# A nanobody against a Eubacteriales flavin reductase, edit by edit

A tryptophan carried on a loop is the most distinctive residue of this site on flavin reductase from Eubacteriales. Around it lie other loops, a helical stretch and several arginines. The binder was a nanobody, and a script chose the edits, applying each variant to the best design so far, the incumbent. Nothing was measured in the lab: every structure was predicted, and every outcome reflects a computed assessment of the interface.

Target sequence: MNRFSPLPATAWNPVFDRIGKDWMLISASDGARENVMTASWGGIGVVWNRPVAVCLIRPERFTFPLAEAASRLALSFLPSSRRDALTFCGRESGRDHPDKFAAAGLTVLHDGGVPYPAEAETVLLCRKLYASDLCAERFLDPEIPRTCYRTGGLHRVYVCEIEKVLKKG

Starting nanobody: QVQLVETGGGLVQPGGSLKLSCAASGSISSFDVVGWYRQAPGKQRELVATMNGDGSTYSEDSVKGRFTISRDNAKNTVYLQMNSLKPEDTAVYYCNAFRFDVPDDNYWGQGTQVTVSS

Predicted structure:
């Protein structure tokens, strides 16, 4: 006799709400410039026996060339009181804001050259392991490219090892 | 180019209610975030409430429990239900919609005035 009860997918682990509802900041530096952007898509898990974060960055984002040049990047989770910074960093481009951390009201800190906001509750300091582009012909669910990629902008997917977690006490 | 038009503002006594509407000229279901901002005279524009593409919502602490964002995709309209209004809620309220991927996909309405006075 089957004793299983259904559970909504997003209810069994807080990571779904943390990324998809609370959002995160992705920040990177190429050594000359640094920038920060908001992401509501991504993942965390275990691949190649390492704790990993999966980061998706569209090529048209100002952060994209910085993330490409960098070997490391940071994922930061802010308190709910700083939702204003998350919406700003998702709405505004670093093209228009040379110091986007400051424009968002964030204080930039660095760990080995990787920028991250001091206001974060948690920071995942990551090193890129693998990168691949989403390909239109590889979608098995045709609704995805039709609704999410109608005008292009297929994400580059980075699988990154989480090397250090900073947590505010 | 998408146009956003806010309506529903007005003069209301403290403790009263208003419902703001933001009508979009195109589909709002394609945006990553829709939301409401407000700007009081002499102050910076501040976030009030947002809704993600999946329907999840956020409200600032100062309005949490009093303001509720909602939407009707069939009518391409976003709403802000404002209850228990206070004089400090007096501001021009702006509707915003954007996608994270490109800055040019960031649209603002022209605003609607809400005045709460005793």
């Amino acid at each position: 006799m089957n004793r299983f009860s259904p559970l909504p997918a997003t209810a069994w682990n807080p990571v779904f709400d943390r990324i998809g509802k609370d959002w995160m900041l992705i920040s990177a530096s190429d050594g000359a410039r640094e920038n920060v952007m908001t992401a509501s898509w991504g993942g965390i898990g275990v691949v190649w026996n390492r704790p990993v974060a999966v980061c998706l960055i569209r090529p048209e984002r100002f952060t994209f060339p910085l993330a490409e040049a960098a070997s490391r990047l940071a994922l930061s989770f802010l308190p709910s009181s700083r939702r204003d910074a998350l919406t700003f960093c998702g709405r505004e481009s670093g093209r228009d804001h040379p110091d986007k951390f400051a424009a968002a009201g964030l204080t930039v800190l660095h760990d080995g050259g990787v920028p991250y906001p001091a206001e974060a509750e948690t920071v995942l300091l990551c090193r890129k392991l693998y990168a691949s582009d989403l390909c239109a012909e590889r979608f098995l669910d045709p609704e995805i490219p039709r609704t999410c990629y109608r005008t292009g902008g297929l994400h580059r997917v980075y699988v990154c090892e989480i090397e250090k977690v900073l947590k505010k006490g | 180019q998408v146009q956003l038009v806010e309506t529903g503002g007005g003069l209301v006594q403290p403790g009263g209610s208003l419902k703001l509407s933001c009508a979009a000229s195109g589909s709002i279901s394609s945006f990553d975030v829709v939301g409401w901002y407000r700007q009081a005279p002499g102050k910076q524009r501040e976030l009030v409430a947002t809704m993600n593409g999946d329907g999840s919502t956020y409200s600032e602490d100062s309005v949490k429990g009093r303001f509720t964002i909602s939407r009707d995709n069939a009518k391409n309209t976003v709403y802000l239900q404002m209850n228990s209004l206070k004089p400090e809620d007096t501001a021009v309220y702006y509707c915003n919609a954007f996608r994270f991927d490109v800055p040019d996909d960031n649209y603002w309405g022209q605003g609607t005035q809400v005045t709460v006075s005793s």

Numbering is sequential along each chain and follows no antibody scheme. In the starting model, the binder's V33, N52 and F100 surrounded that tryptophan, the target's W23. The binder's Y37, F98, N106 and W108 gathered around target R91, while its D101 formed a salt bridge with target R58.

## 1. N52S and F100L

The first variant paired N52S in CDR2 with F100L in CDR3, and it outperformed the starting design in silico. N52 had rested against the target's W23, whereas serine only grazed W23 and R83. F100 had spread across the target's W23, T38, S40 and G90, with a backbone hydrogen bond to R61; leucine retained T38 and G90. Smaller side chains may have eased crowding, although the contacts did not explain the gain and neither edit was isolated. Both were carried forward.

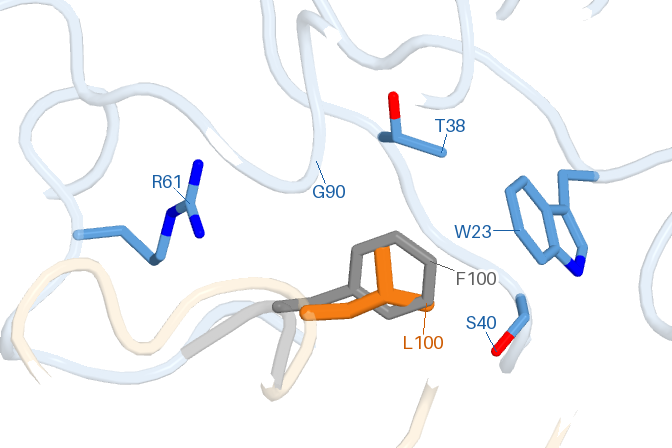
F100L with target W23, T38, S40, R61 and G90, showing the old side chain in gray, the new one in orange and target residues in blue. Each close-up shows one of several predicted models, with close polar atoms joined by dashes; a bond that most other predictions lack is treated as absent in the text.

## 2. D104F

Predicted affinity was lower with D104F in CDR3. The aspartate had no consistent partner, and phenylalanine came to lie against the target's E60. A nonpolar ring offers a carboxylate little and may have screened it from water. D104 stayed.

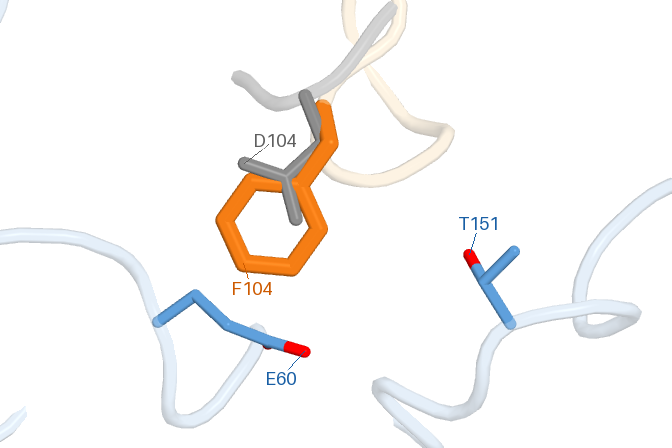
D104F near target E60 and T151, with the old binder laid onto the new pose.

## 3. D54T and F98H

Combining D54T in CDR2 with F98H in CDR3 gave what was expected to be a much weaker binder. D54 had only brushed the target's K21, while F98 had covered T87, G90 and R91 on the helical stretch. The variant could not be placed reliably, so its contacts were unknown. F98 had more to lose, but the pair alone could not settle the cause.

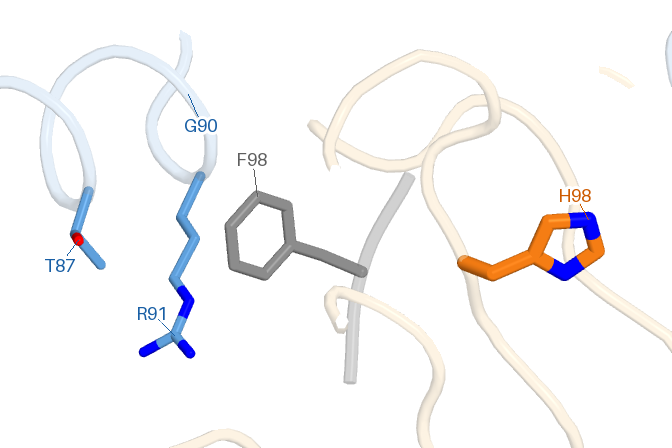
F98H beside target T87, G90 and R91.

## 4. D101Y

D101Y, in CDR3, underperformed the incumbent in silico by a wide margin. The aspartate had sat against the target's R58, and with tyrosine no dependable complex emerged. The edit removed a negative charge beside an arginine and added a bulky ring, either of which could have disrupted the fit.

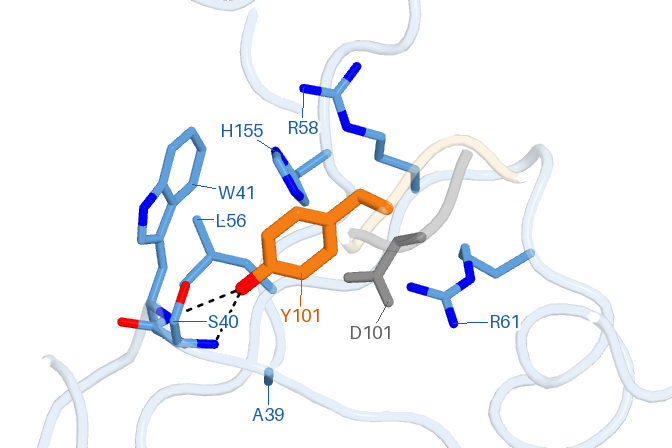
D101Y among target S40, W41, R58, R61 and H155.

## 5. F98H

With F98H alone, predicted affinity was far lower. The binding mode again became uncertain, so this edit could account for variant 3 without D54T. Glycine leaves an open patch on a helix, and phenylalanine plausibly covered the target's G90, between T87 and R91, better than the smaller, more polar histidine.

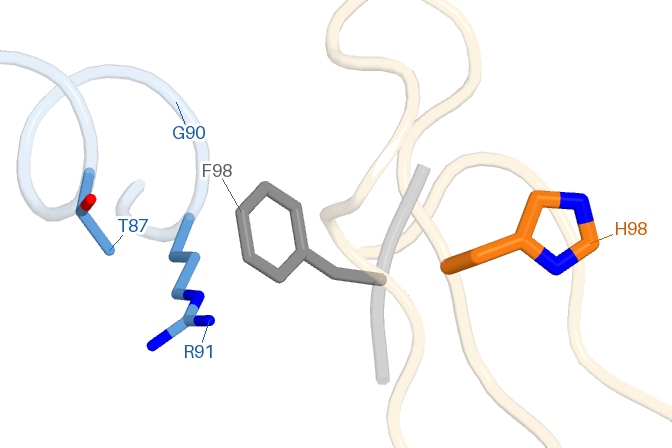
F98H with the target's helical residues T87, G90 and R91.

## 6. S52Y and D101T

The variant carrying S52Y in CDR2 and D101T in CDR3 was expected to be a weaker binder. Where serine had skimmed the target's W23 and R83, tyrosine pressed against both and hydrogen-bonded to T87. T101 leaned on target W41 and made a backbone hydrogen bond to R58, but lacked aspartate's charge. Elsewhere, binder D32 reached W23, while binder L47 and Y58 lost target D84 and R83, respectively. The new contacts apparently did not repay these losses.

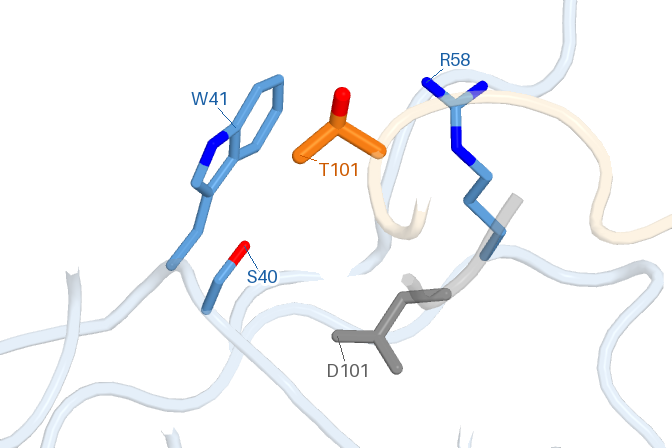
D101T near target S40, W41 and R58, with the old binder laid onto the new pose.

## 7. V33F

V33F in CDR1 made the predicted affinity much lower. Valine had fitted against the target's W23, and phenylalanine left the model without a credible arrangement of the chains. Aromatic rings often pair well, but there was probably too little room for another beside this tryptophan.

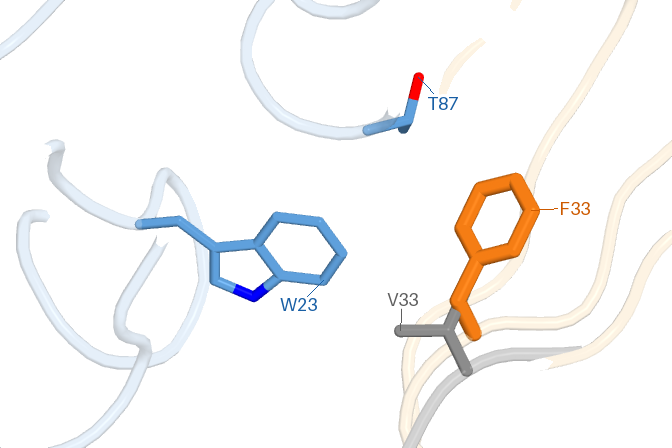
V33F next to target W23 and T87.

## 8. D54N and Y58R

Two CDR2 edits, D54N and Y58R, together underperformed in silico. Asparagine gave up D54's slight contact with the target's K21. The binder's Y58 had lain against target R83, whereas arginine only just reached D84, and framework L47 lost its own contact with D84. A positive charge may have been unwelcome near R83, though removing an acid near K21 could also have mattered.

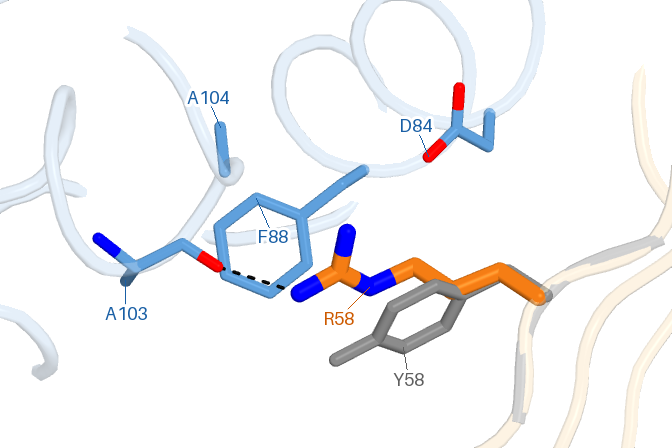
Y58R with target D84 and F88, the old binder laid onto the new pose.

## 9. P103E

Predicted affinity was higher with P103E in CDR3. Proline had simply rested on the target's R61. Glutamate kept that contact, formed a salt bridge with R61 and hydrogen-bonded to S93 and the backbone of F62. Nearby, the binder's D101 gained a salt bridge with target R58 and a hydrogen bond to H155. A carboxylate seemed well matched to these basic, polar loops, and it may have helped seat the rest of CDR3. This variant became the incumbent.

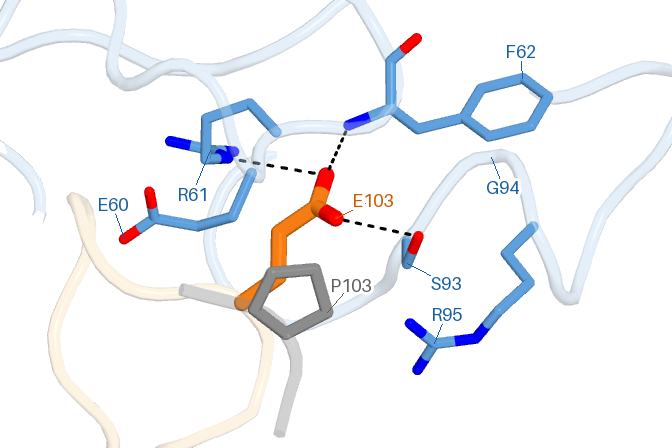
P103E among target R61, F62, S93 and R95.

## 10. S52K and F98W

S52K in CDR2 with F98W in CDR3 underperformed badly in silico. In the incumbent, S52 hydrogen-bonded to the target's R83 and F98 covered T87, G90 and R91; the variant had no trustworthy placement. Lysine would bring like charge toward R83, and tryptophan might overfill the space along the helix, but their effects could not be separated.

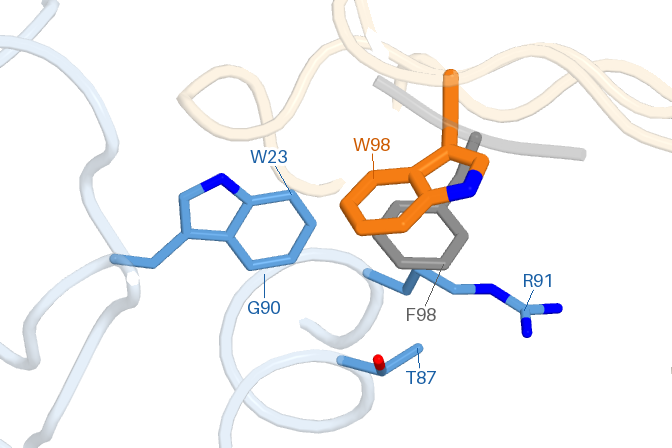
F98W with target W23, T87, G90 and R91.

## 11. D54E and Y58K

The CDR2 pair D54E and Y58K was expected to be a far weaker binder. Glutamate touched the target's K21 as aspartate had. Lysine stayed against target R83 but lost the tyrosine's contact with D84. The binder also lost L47's contact with D84, S52's hydrogen bond to R83 and D101's backbone hydrogen bond to target R58. Repulsion between lysine and R83 was a plausible cause, although D54E could not be cleared.

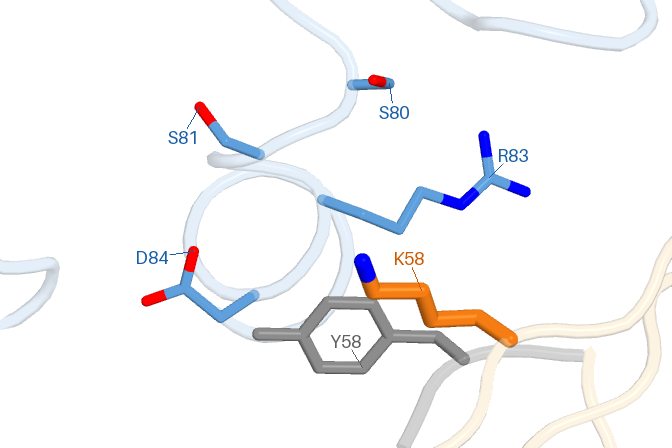
Y58K beside target S80, S81, R83 and D84.

## 12. Y58L and N106E

Predicted affinity was far lower when Y58L in CDR2 accompanied N106E in CDR3. Y58 had spanned the target's R83 and D84, and N106 had lain against R91, hydrogen-bonding to its backbone. No reliable complex was obtained. Glutamate might seem a natural partner for R91, but it cannot donate a hydrogen bond to a backbone carbonyl as asparagine can. Losing the tyrosine ring may also have contributed.

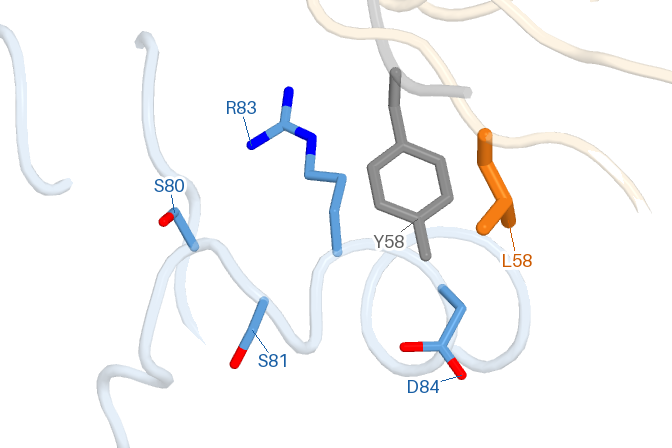
Y58L near target S80, S81, R83 and D84.

## 13. S52I and L100F

This variant joined S52I in CDR2 to L100F in CDR3, and it underperformed the incumbent in silico. Isoleucine traded serine's hydrogen bond to target R83 for contact with W23. L100, which by now touched the target's W23, T38 and G90, had a backbone hydrogen bond to R61; phenylalanine added S40 but lost that bond. Binder D54 gained a salt bridge with target K21, while binder E60 came close to the like-charged target D84. As in variant 1, the smaller pair was preferred, perhaps because space around W23 was limited.

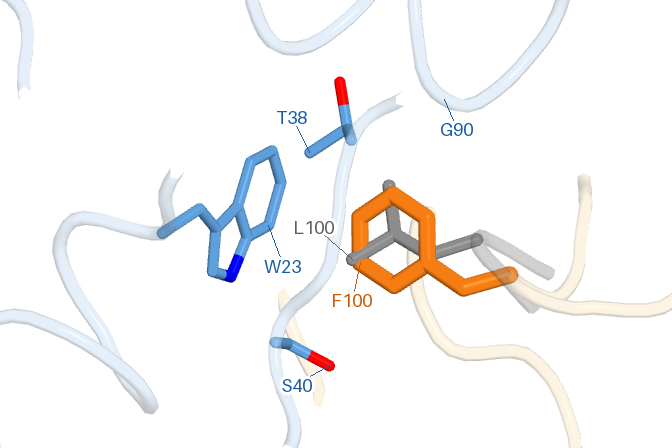
L100F with target W23, T38, S40 and G90.

## 14. Y58E and R99N

With Y58E in CDR2 and R99N in CDR3, the design was expected to be a weaker binder. Position 99 only grazed the target's G90 either way. Glutamate remained against target R83 but lost D84, as did binder L47, and binder D101 lost its salt bridge with target R61 and its contact with H155. Neither charge had now replaced Y58 successfully, which suggested that the ring mattered, though each attempt included another edit.

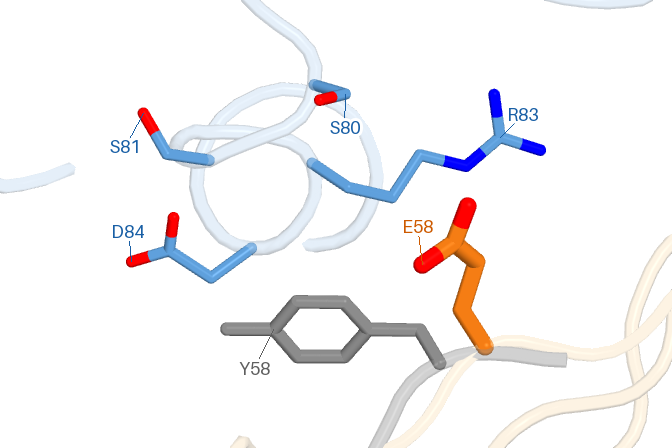
Y58E alongside target S80, S81, R83 and D84.

## 15. S30R and T50V

S30R in CDR1 and T50V in CDR2 gave a higher predicted affinity. Neither residue at position 30 engaged the target consistently, and valine, like threonine, only brushed the target's T87. The changes appeared nearby: binder L47 gained contact with T87, and Y58 hydrogen-bonded to the backbone of target S81. Replacing a hydroxyl with a methyl may have settled this surface, but the edited residues' own contacts did not explain the gain. Both edits entered the incumbent.

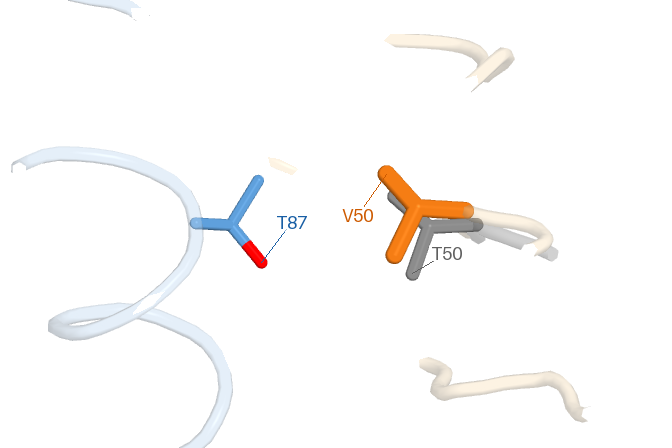
T50V next to target T87.

## 16. Y58L and L100V

Y58L in CDR2, this time with L100V in CDR3, underperformed in silico. Leucine preserved contact with the target's R83 and D84 but could not hydrogen-bond to S81. Valine kept target W23, T38 and the backbone bond to R61, exchanging G90 for A39 and S40. Binder D101 gained hydrogen bonds to S40 but no longer lay against target R58. Binder R99 drew away from that arginine and bonded to the backbone of target T147, while L47 lost T87. The milder loss than in variant 12 hinted that N106E had been costly, although the backgrounds differed.

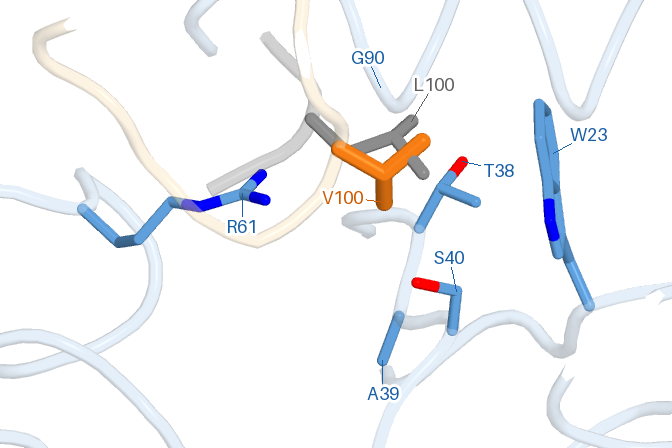
L100V among target W23, T38, A39, S40, R61 and G90.

## 17. Y58Q

On its own, Y58Q in CDR2 lowered the predicted affinity. Glutamine stayed against the target's R83 and hydrogen-bonded to T87, but gave up D84 and the bond to the S81 backbone. Binder L47 lost T87, and D101 lost its salt bridge with target R61. This isolated edit supported the inference that tyrosine's broad ring and distant hydroxyl suited the site together.

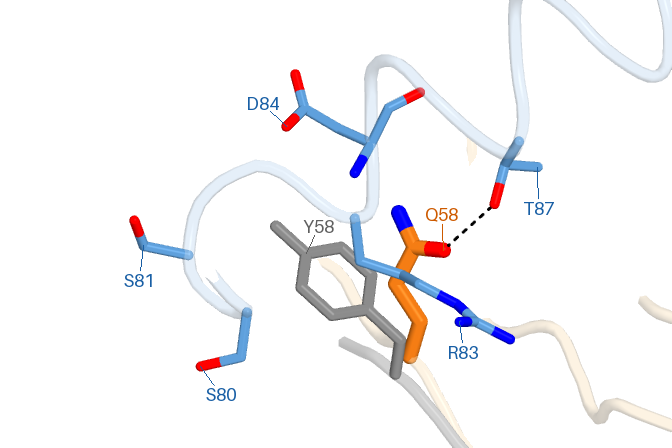
Y58Q with target S80, S81, R83, D84 and T87.

## What the target wants

The best design was variant 15, carrying S30R, T50V, N52S, F100L and P103E. Its interface was modelled with confidence, and it was expected to be a much stronger binder than the starting nanobody.

Final nanobody: QVQLVETGGGLVQPGGSLKLSCAASGSISRFDVVGWYRQAPGKQRELVAVMSGDGSTYSEDSVKGRFTISRDNAKNTVYLQMNSLKPEDTAVYYCNAFRLDVEDDNYWGQGTQVTVSS

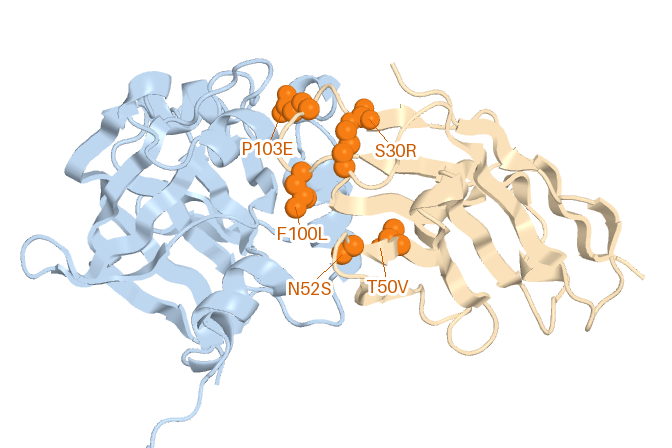
The whole final complex, with the target in pale blue, the binder in pale orange and side chains that differ from the start as orange spheres.

The predictions favored acidic CDR3 residues facing the target's basic loops. In the final model, binder D101 bridged target R58 and R61, and E103 bridged R61 and R95. P103E was the only gain traced to a single edit.

Along the helical stretch, they favored phenylalanine at binder position 98, over target T87, G90 and R91, and tyrosine at 58, across R83 and D84. Binder Y37, N106 and W108 surrounded R91, and L47 met D84 and T87, though the framework residues among these were never varied. Around target W23, modest side chains did best: valine at 33 and, judged only in paired edits, leucine at 100 and serine at 52.

The predictions disfavored aromatic rings at binder positions 33, 101 and 104, histidine at 98, and every variant that replaced Y58. New contacts alone were a poor guide, since several variants gained them while losing established ones and were predicted to bind more weakly.